Sequence changes in a minibinder against Flammeovirga LolA

The target was the cell envelope biogenesis protein LolA from Flammeovirga, a member of a family of bacterial lipoprotein carriers. Its site combined a largely hydrophobic stretch of β-sheet with neighbouring helices, loops and several charged side chains.

Target sequence: MKLKYYIGFTFLLIQSVCWAQQYKPIENTDQAIIDLKENAKTIQSISSDFVQTKHLSLMNQDLISKGAFLYKSPNRLRWEYLSPITYAIIINGDIISMIDEEKTNTFDASSNPIFSVVNKMMLNMVNGNIGDDENFEVMYFKGDNEVKMQLKPKDSNWSQYMAELHLYISLKDYSVFKVVIKEQGEDYTQFDFVDHKYNETISDDNFVEK

Starting binder, 70 residues: SLKDDFIKALLKYSGFGVSLSKEALKFFYKASEMSKEEAKKEIKKYLKENEKEENFDTFFAKKFLEDYLL

Co-folded model of the target and the binder:
Amino acid sequence: MKLKYYIGFTFLLIQSVCWAQQYKPIENTDQAIIDLKENAKTIQSISSDFVQTKHLSLMNQDLISKGAFLYKSPNRLRWEYLSPITYAIIINGDIISMIDEEKTNTFDASSNPIFSVVNKMMLNMVNGNIGDDENFEVMYFKGDNEVKMQLKPKDSNWSQYMAELHLYISLKDYSVFKVVIKEQGEDYTQFDFVDHKYNETISDDNFVEK
Amino acid sequence: SLKDDFIKALLKYSGFGVSLSKEALKFFYKASEMSKEEAKKEIKKYLKENEKEENFDTFFAKKFLEDYLL
């Protein structure tokens, strides 16, 4: 008698679960947005692991990369790719260095317009200024324990590379845990960030080429 | 293979928040199915035809040529 009841109960629970999170539009004056901006002012460093997924409809499979991310205020980033190939991208102010096992390529981002804009966008995302960037039309949405920012570039030269930028921010710890760069058509690049650490000591040696 | 080289270049250069245009993606995909000598000719021609452009597509073309075809 009891076994029949447990089997039936379990079967019903499996069939009844299918809920998606709803995002509701909010204004930039919402307390959640104010709290995000205040928290961003306290951040001097970030470390996190990431998975990057690049979806290109022309390709038969997604391109998946894994790595680690470091930020040190105000203008230092390290993107360290560990799988499937090993390389690093270092941003230190206007200088971008790409380091792999064979060589280092260093160039001034200000001498190339596309990298200058990408560099500024990356820095503004980590220091919390991207929502105030005049180059984007910004919309805010609130879910259960998160905020979604939807940003559209105003510059038409940008829209050929990025139609929209979506940031997903936790209200539990204020981390950016997902970034989606929507490209033309069905193409996109997605970053999933995990294991965030804030304001731990990060040596400046991480932001110089070796 | 040159197709494997193209995928490596995509992983290295076009994953950092910037991607090829659809036209450039199609071009390099087709070039990656050619012999290295044919691809080298086609990419050099592409760079000459776009020599005044300063965008990610031409950056990628230069890096793919330098890293895998020269």
């Amino acid at each position: 008698m009891k076994l029949k009841y447990y089997i039936g109960f379990t079967f019903l629970l499996i069939q009844s679960v299918c809920w998606a999170q709803q995002y509701k539009p909010i204004e930039n004056t919402d307390q959640a947005i104010i709290d995000l901006k205040e928290n961003a002012k306290t951040i001097q460093s970030i470390s996190s692991d990431f998975v990057q997924t690049k979806h290109l409809s022309l390709m038969n499979q997604d391109l998946i990369s894994k790595g680690a991310f470091l930020y040190k205020s105000p203008n230092r980033l390290r993107w360290e790719y560990l799988s499937p190939i090993t390389y690093a991208i270092i941003i230190n102010g206007d200088i971008i260095s790409m380091i792999d096992e064979e060589k280092t390529n260093t160039f001034d981002a200000s001498s190339n317009p596309i990298f200058s804009v990408v560099n500024k966008m990356m820095l503004n995302m980590v220091n919390g200024n991207i929502g105030d960037d005049e180059n984007f039309e910004v919309m805010y949405f609130k879910g259960d324990n998160e905020v979604k920012m939807q940003l559209k570039p105003k510059d038409s030269n940008w829209s050929q590379y990025m139609a929209e930028l979506h940031l997903y921010i936790s209200l539990k710890d204020y981390s950016v845990f997902k970034v989606v760069i929507k490209e033309q058509g069905e193409d996109y690049t997605q970053f999933d960030f995990v294991d965030h650490k804030y304001n731990e000591t990060i040596s400046d040696d991480n932001f110089v080429e070796k | 293979s040159l197709k494997d080289d193209f995928i490596k270049a995509l992983l290295k250069y076009s994953g950092f928040g910037v991607s090829l245009s659809k036209e450039a993606l199609k071009f390099f995909y087709k070039a990656s199915e050619m012999s290295k000598e044919e691809a080298k000719k086609e990419i050099k021609k592409y760079l000459k035809e776009n020599e005044k452009e300063e965008n990610f597509d031409t950056f990628f073309a230069k890096k793919f040529l330098e890293d895998y075809l020269l």

Every structure and binding outcome described here came from computational prediction, and none was measured. Each variant was made from the best design so far, called the reference, and its changes were carried forward only if it became the new reference.

The first variant carried L65F, at a position in binder helix 4 where leucine had no lasting contact with the target. Versus the reference, it was predicted to be about an equally good binder. Phe65 did not engage the target either, which likely explains the indifference. The change was not kept.

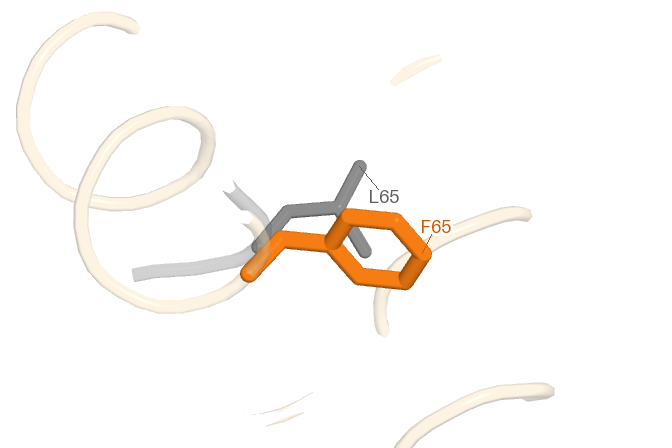
L65F, with the old side chain gray and the new one orange; target residues, blue in the close-ups, are too distant to be drawn here. In every panel, a dashed line is a polar contact in that particular model; the text counts only contacts that most of the models share.

L11K replaced a helix 1 leucine that lay against target Leu63, Pro84 and Ile85 and made a backbone hydrogen bond to Tyr87. Introducing it decreased the predicted affinity. Lys11 still reached Leu63 and Pro84 but lost Ile85 and the Tyr87 bond, and the binder's backbone bonds to target Lys54 and Gln52 also went. A charged side chain probably suited this nonpolar patch less well.

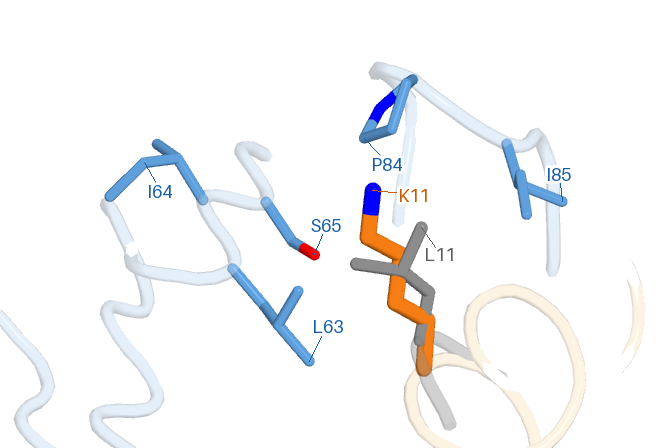
L11K with target Leu63, Ile64, Ser65, Pro84 and Ile85.

L10N altered the adjacent binder leucine, which rested on target Leu63. Adding it was expected to make binding weaker. Asn10 only grazed target Lys54, Leu56 and Leu63, and binder Ser14 lost its backbone bond to Lys54. The small polar amide was presumably a poor substitute for leucine against another leucine.

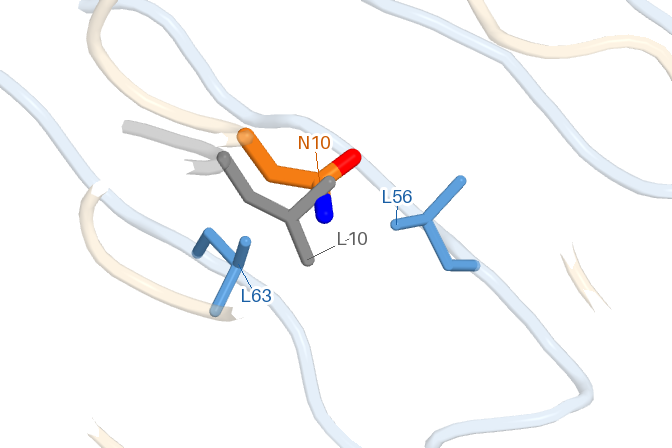
L10N with target Leu56 and Leu63.

L11V+S19K+K63P changed binder Leu11 on its nonpolar patch, Ser19, which hydrogen-bonded to target Lys54 and Glu183, and Lys63, which brushed target Asn105. The computed effect on binding was negative. Val11 held only Ile85, and Pro63 had no stable contact. Lys19 formed a salt bridge with target Glu183 and a hydrogen bond to Thr189, but sat near the positive Lys54. That repulsion, the reduced packing or a proline within helix 4 could each have contributed.

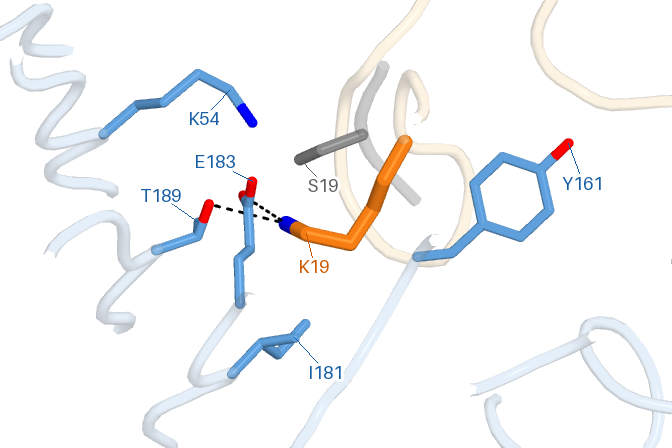
S19K with target Lys54, Ile181, Glu183 and Thr189.

F16Q+K22Q+F56V replaced binder Phe16, nestled among target Trp79, Ile89, Ile91, Val118 and Met122, along with Lys22, against target Gln184, and Phe56, against target Phe115. This variant was predicted to bind about as well as the reference and was not kept. Gln16 retained Ile89 and hydrogen-bonded to target Tyr87, Gln22 bonded to target Asp187 and the Gln184 backbone, and Val56 met target Ile114, Trp158 and Tyr161. These gains may have offset the lost aromatic packing.

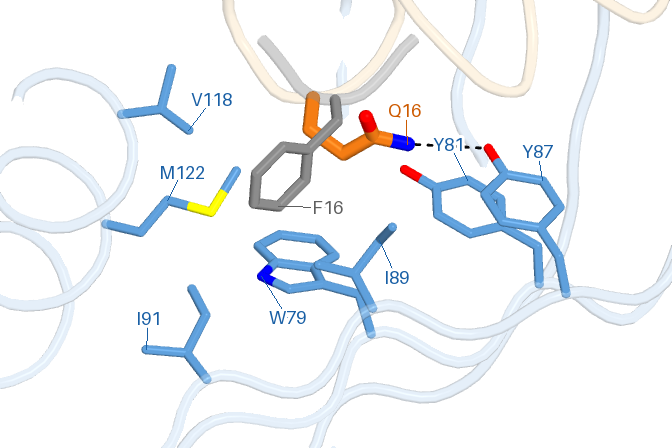
F16Q with target Trp79, Tyr87, Ile89, Ile91, Val118 and Met122.

N55Y+D57E+F59P involved binder Asn55 and Asp57, both at the fringe of target Tyr161, and Phe59, which leaned on target Phe115. Introducing the three lowered the modelled affinity. Tyr55 met target Ile114 and Glu57 hydrogen-bonded to Tyr161, but Pro59 lost Phe115, and several backbone bonds from helix 1 to the target disappeared. Exchanging an aromatic ring for a helix-disrupting proline was a plausible cause, though it was not tested alone.

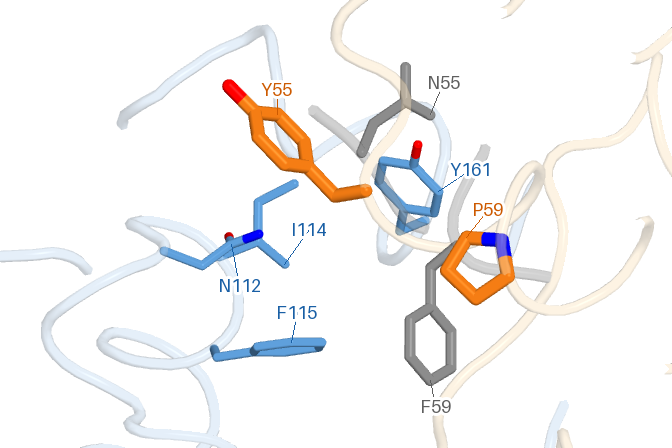
N55Y and F59P with target Asn112, Ile114, Phe115 and Tyr161.

L10F+L25A+K26D changed binder Leu10, on target Leu63, and two helix 2 residues: Leu25, against target Leu56 and Leu58, and Lys26, just reaching Leu58. Together they were predicted to weaken binding. Phe10 spread over target Lys54, Leu56 and Leu63, and Asp26 touched Leu58, while Ala25 fell out of contact. Alanine was probably too short to cover the target's loop leucines, and aspartate a poor partner for them.

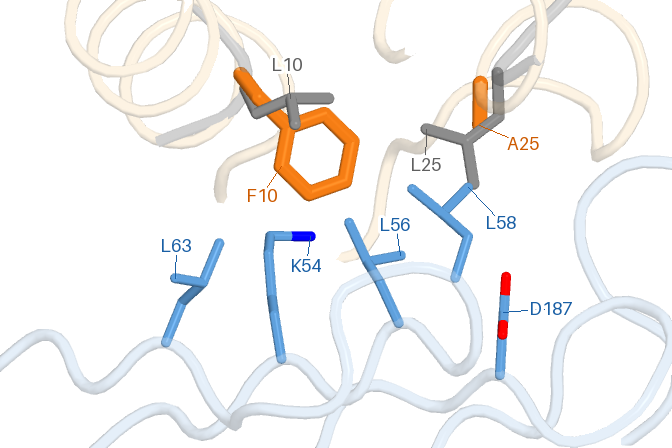
L10F and L25A with target Lys54, Leu56, Leu58 and Leu63.

K8M+Y13N+D57T replaced binder Tyr13, which lay on target Met98, and Lys8 and Asp57, which skimmed target Ile85 and Tyr161 respectively. The predicted effect was strongly negative. Met8 settled against Ile85, Thr57 stayed marginal, Asn13 made no steady contact, and binder Leu25 lost target Leu58. The contacts did not readily explain so large a drop, although asparagine's low helix propensity may have unsettled helix 1.

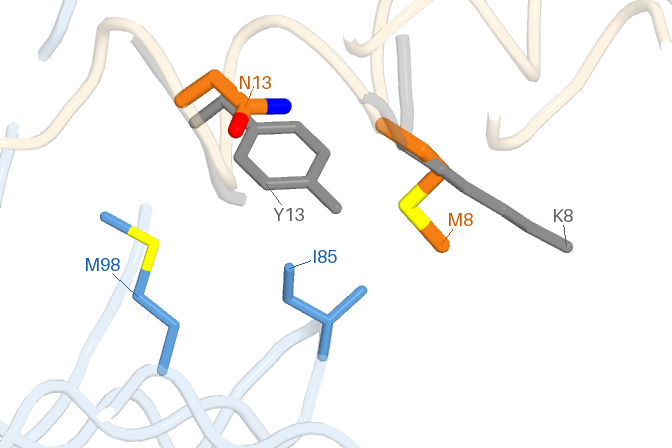
Y13N and K8M with target Ile85 and Met98.

K8I+K12L+D57V changed the same two peripheral binder residues plus Lys12, which touched target Ile85, bonded through its backbone to Tyr87 and formed a salt bridge with Asp100. Versus the reference, this was expected to be a far weaker binder. It could not be placed reliably on the target, so its contacts were unknown. Removal of the salt bridge was one possible cause.

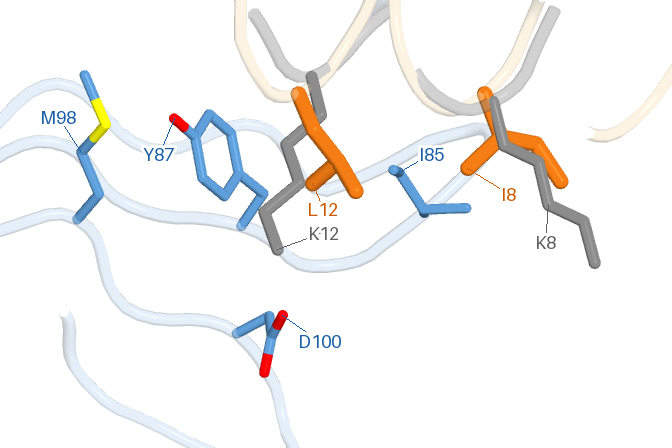
K12L and K8I with target Ile85, Tyr87, Met98 and Asp100.

S19Y exchanged the binder loop serine that hydrogen-bonded to target Lys54 and Glu183. Introducing it increased the predicted affinity, and this variant became the reference. Tyr19 gave up those bonds and lay against target Ile181 and Glu183. Binder Tyr13 gained target Tyr87, and Phe56 gained target Ile114 and Val118. The added packing apparently outweighed the lost hydrogen bonds, including backbone bonds to target Tyr87 and Gln52.

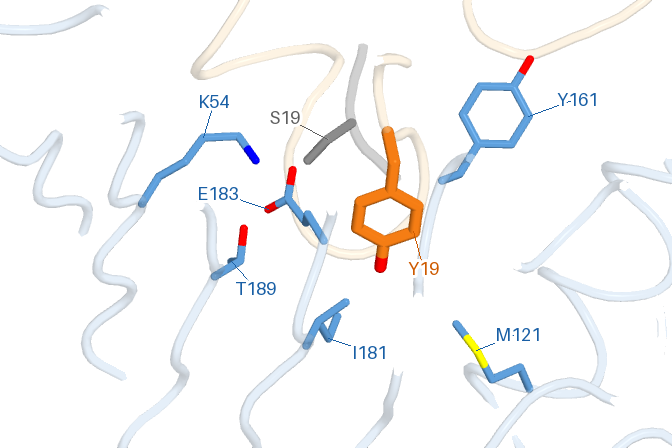
S19Y with target Lys54, Tyr161, Ile181 and Glu183.

S21K+K26Y+F56I altered binder Ser21, on target Tyr161, Lys26, at the edge of target Leu58, and Phe56, now surrounded by target Ile114, Phe115, Val118, Trp158 and Tyr161. Adding them was expected to make binding much weaker. Lys21 contacted target Gln160 and Tyr161 and Tyr26 covered Leu58, but Ile56 kept only Ile114 and Tyr161. Poorer filling of that cluster may have mattered, although valine at 56 had been tolerated with different accompanying changes.

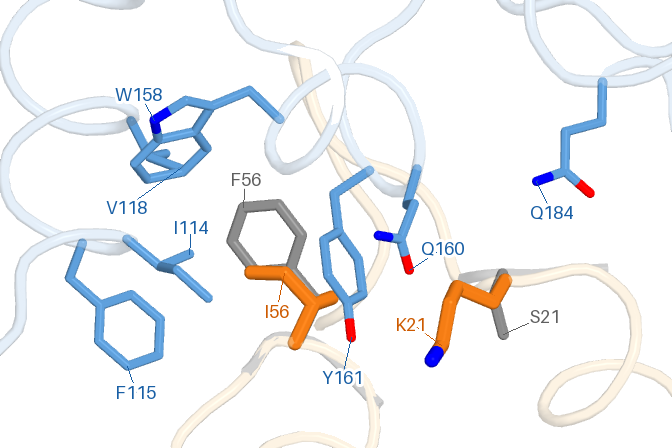
F56I and S21K with target Ile114, Phe115, Val118, Trp158, Gln160 and Tyr161.

L10A+E54D+K63R changed binder Leu10, on target Leu63, and binder Glu54 and Lys63, hydrogen-bonded to target Asn112 and Asn105 respectively. The modelled effect was severely negative. No dependable bound arrangement emerged. Trimming Leu10 was the least conservative change and so a reasonable suspect, but the other two could have disturbed their hydrogen bonds.

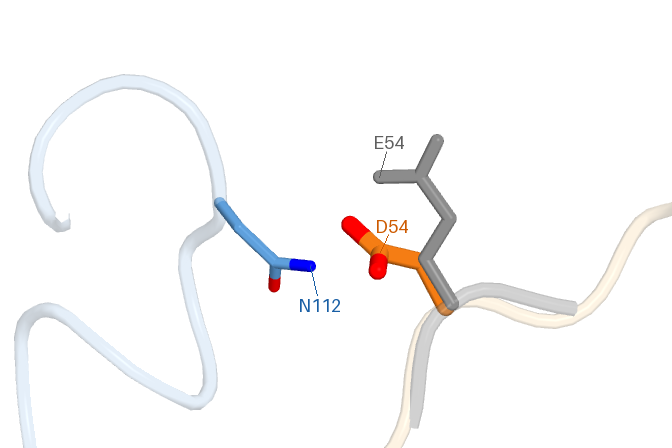
E54D, laid onto the reference's pose, with target Asn112.

Y13L+Y19F+L20R replaced binder Tyr13, against target Tyr87 and Met98, Tyr19, against target Ile181 and Glu183, and Leu20, which grazed target Tyr161. Versus the reference, this variant was predicted to be the weaker binder. Leu13 scarcely reached Tyr87, whereas Phe19 sat among target Val118, Met121, Trp158, Tyr161, Met162 and Ile181. Arg20 paired with Glu183 but approached target Lys54. As with Lys19 earlier, repulsion may have undercut the salt bridge; the richer packing alone would not have suggested this result.

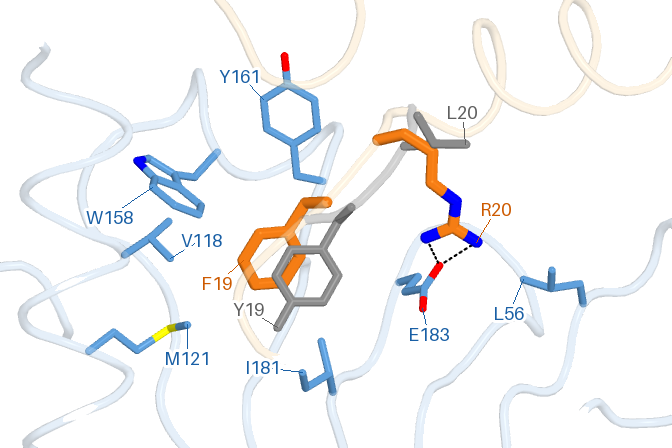
Y19F and L20R with target Val118, Met121, Trp158, Tyr161, Ile181 and Glu183.

Y13L+G15A+Y19S changed the same two binder tyrosines and Gly15, which lightly touched target Gln52, Tyr81 and Phe191. Introducing them raised the computed affinity, making this the new reference. The binder shifted in the site. Ala15 fitted against target Tyr81 and Ile89, with a backbone hydrogen bond to Tyr81, and the restored Ser19 bonded to the backbone of target Tyr161. Binder Phe16 left target Trp79 and gained Ile96, Met98 and Phe115, while Leu13 had no stable contact. Alanine's methyl group may have filled a gap and steadied helix 1, but its contribution was not isolated.

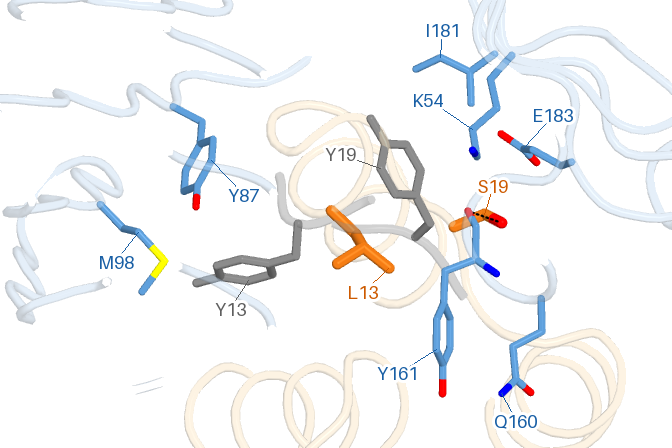
Y19S and Y13L with target Tyr87, Met98, Tyr161, Ile181 and Glu183.

S14N+F16W+L20Y altered binder Ser14, hydrogen-bonded to target Lys54, Phe16, enclosed by target Ile89, Ile96, Met98, Phe115 and Val118, and Leu20, at the margin of target Gln160 and Tyr161. The combination was predicted to make binding far weaker. Asn14 touched Lys54 without the bond, Trp16 gained target Phe107 but lost Met98 and Val118, and Tyr20 remained peripheral. The larger side chains at 14 and 16 may have kept helix 1 from seating as before.

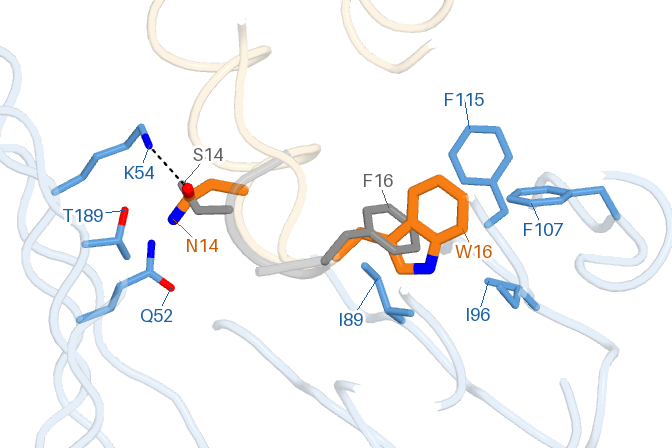
F16W and S14N with target Lys54, Ile89, Ile96, Phe107 and Phe115.

S14Y+S19N+E66D replaced the binder serines bonded to target Lys54 and Tyr161, and Glu66, which just reached target Lys103. The predicted effect was large and negative. Tyr14 lay against Lys54 without a hydrogen bond, Asn19 kept the Tyr161 bonds and added one to Lys54, and Asp66 had no steady contact. Binder Ala15 lost its bond to target Tyr81. Bulk at position 14 was again a possible cause.

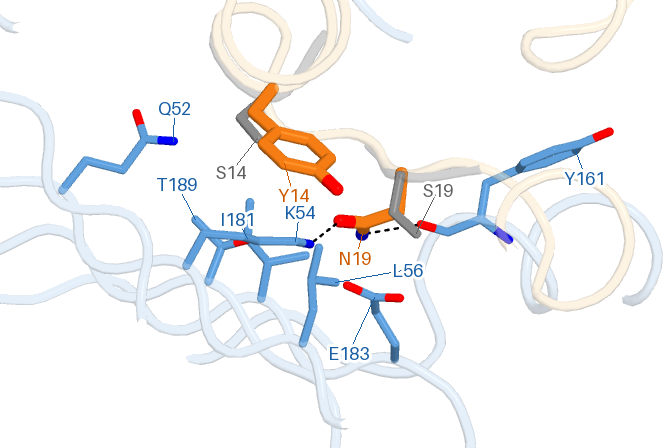
S19N and S14Y with target Gln52, Lys54, Tyr161 and Glu183.

The best design overall came from Y13L+G15A+Y19S. Because position 19 had returned to serine, it differed from the start only by Y13L+G15A, yet it was predicted to bind far better, with a confidently modelled interface.

Final binder: SLKDDFIKALLKLSAFGVSLSKEALKFFYKASEMSKEEAKKEIKKYLKENEKEENFDTFFAKKFLEDYLL

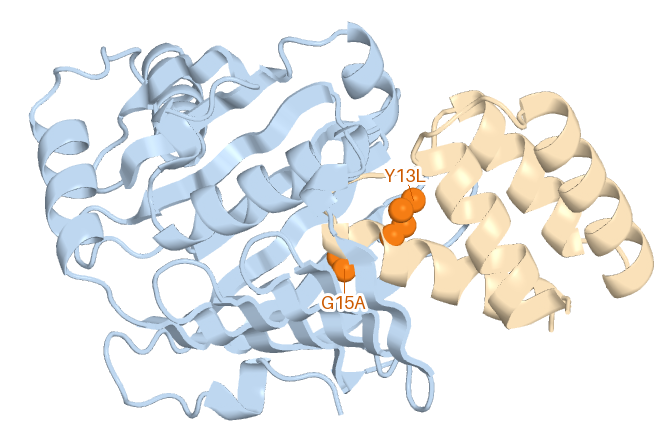
The final complex, with the target pale blue, the binder pale orange and the side chains that differ from the start as orange spheres.

The predictions favored a binder that laid a closely fitting, mostly nonpolar helix 1 in the site. That meant leucines at binder positions 10 and 11, with Ile7 and Leu11 covering target Leu63, a small Ser14 bonded to target Lys54, Ala15 against target Tyr81 and Ile89 (introduced together with Leu13), and Phe16 in the hydrophobic cavity. Binder Leu25 and Tyr29 covered the target's Leu58 loop, and Phe56 and Phe59 met the cluster around target Phe115, although one combined variant tolerated losing Phe16 and Phe56. Binder Lys12 and Asp67 supplied salt bridges to target Asp100 and Lys103. Position 19 depended on context, with tyrosine preferred in the starting pose and serine bonding to the target backbone in the shifted one.

The predictions disfavored polar replacements for binder Leu10 and Leu11. Less certainly, since the evidence came from combined changes, they also disfavored bulk at 14, tryptophan at 16, loss of Lys12 or Leu25, proline in helix 4, and a positive charge at 19 or 20, where target Glu183 could be reached only close to target Lys54.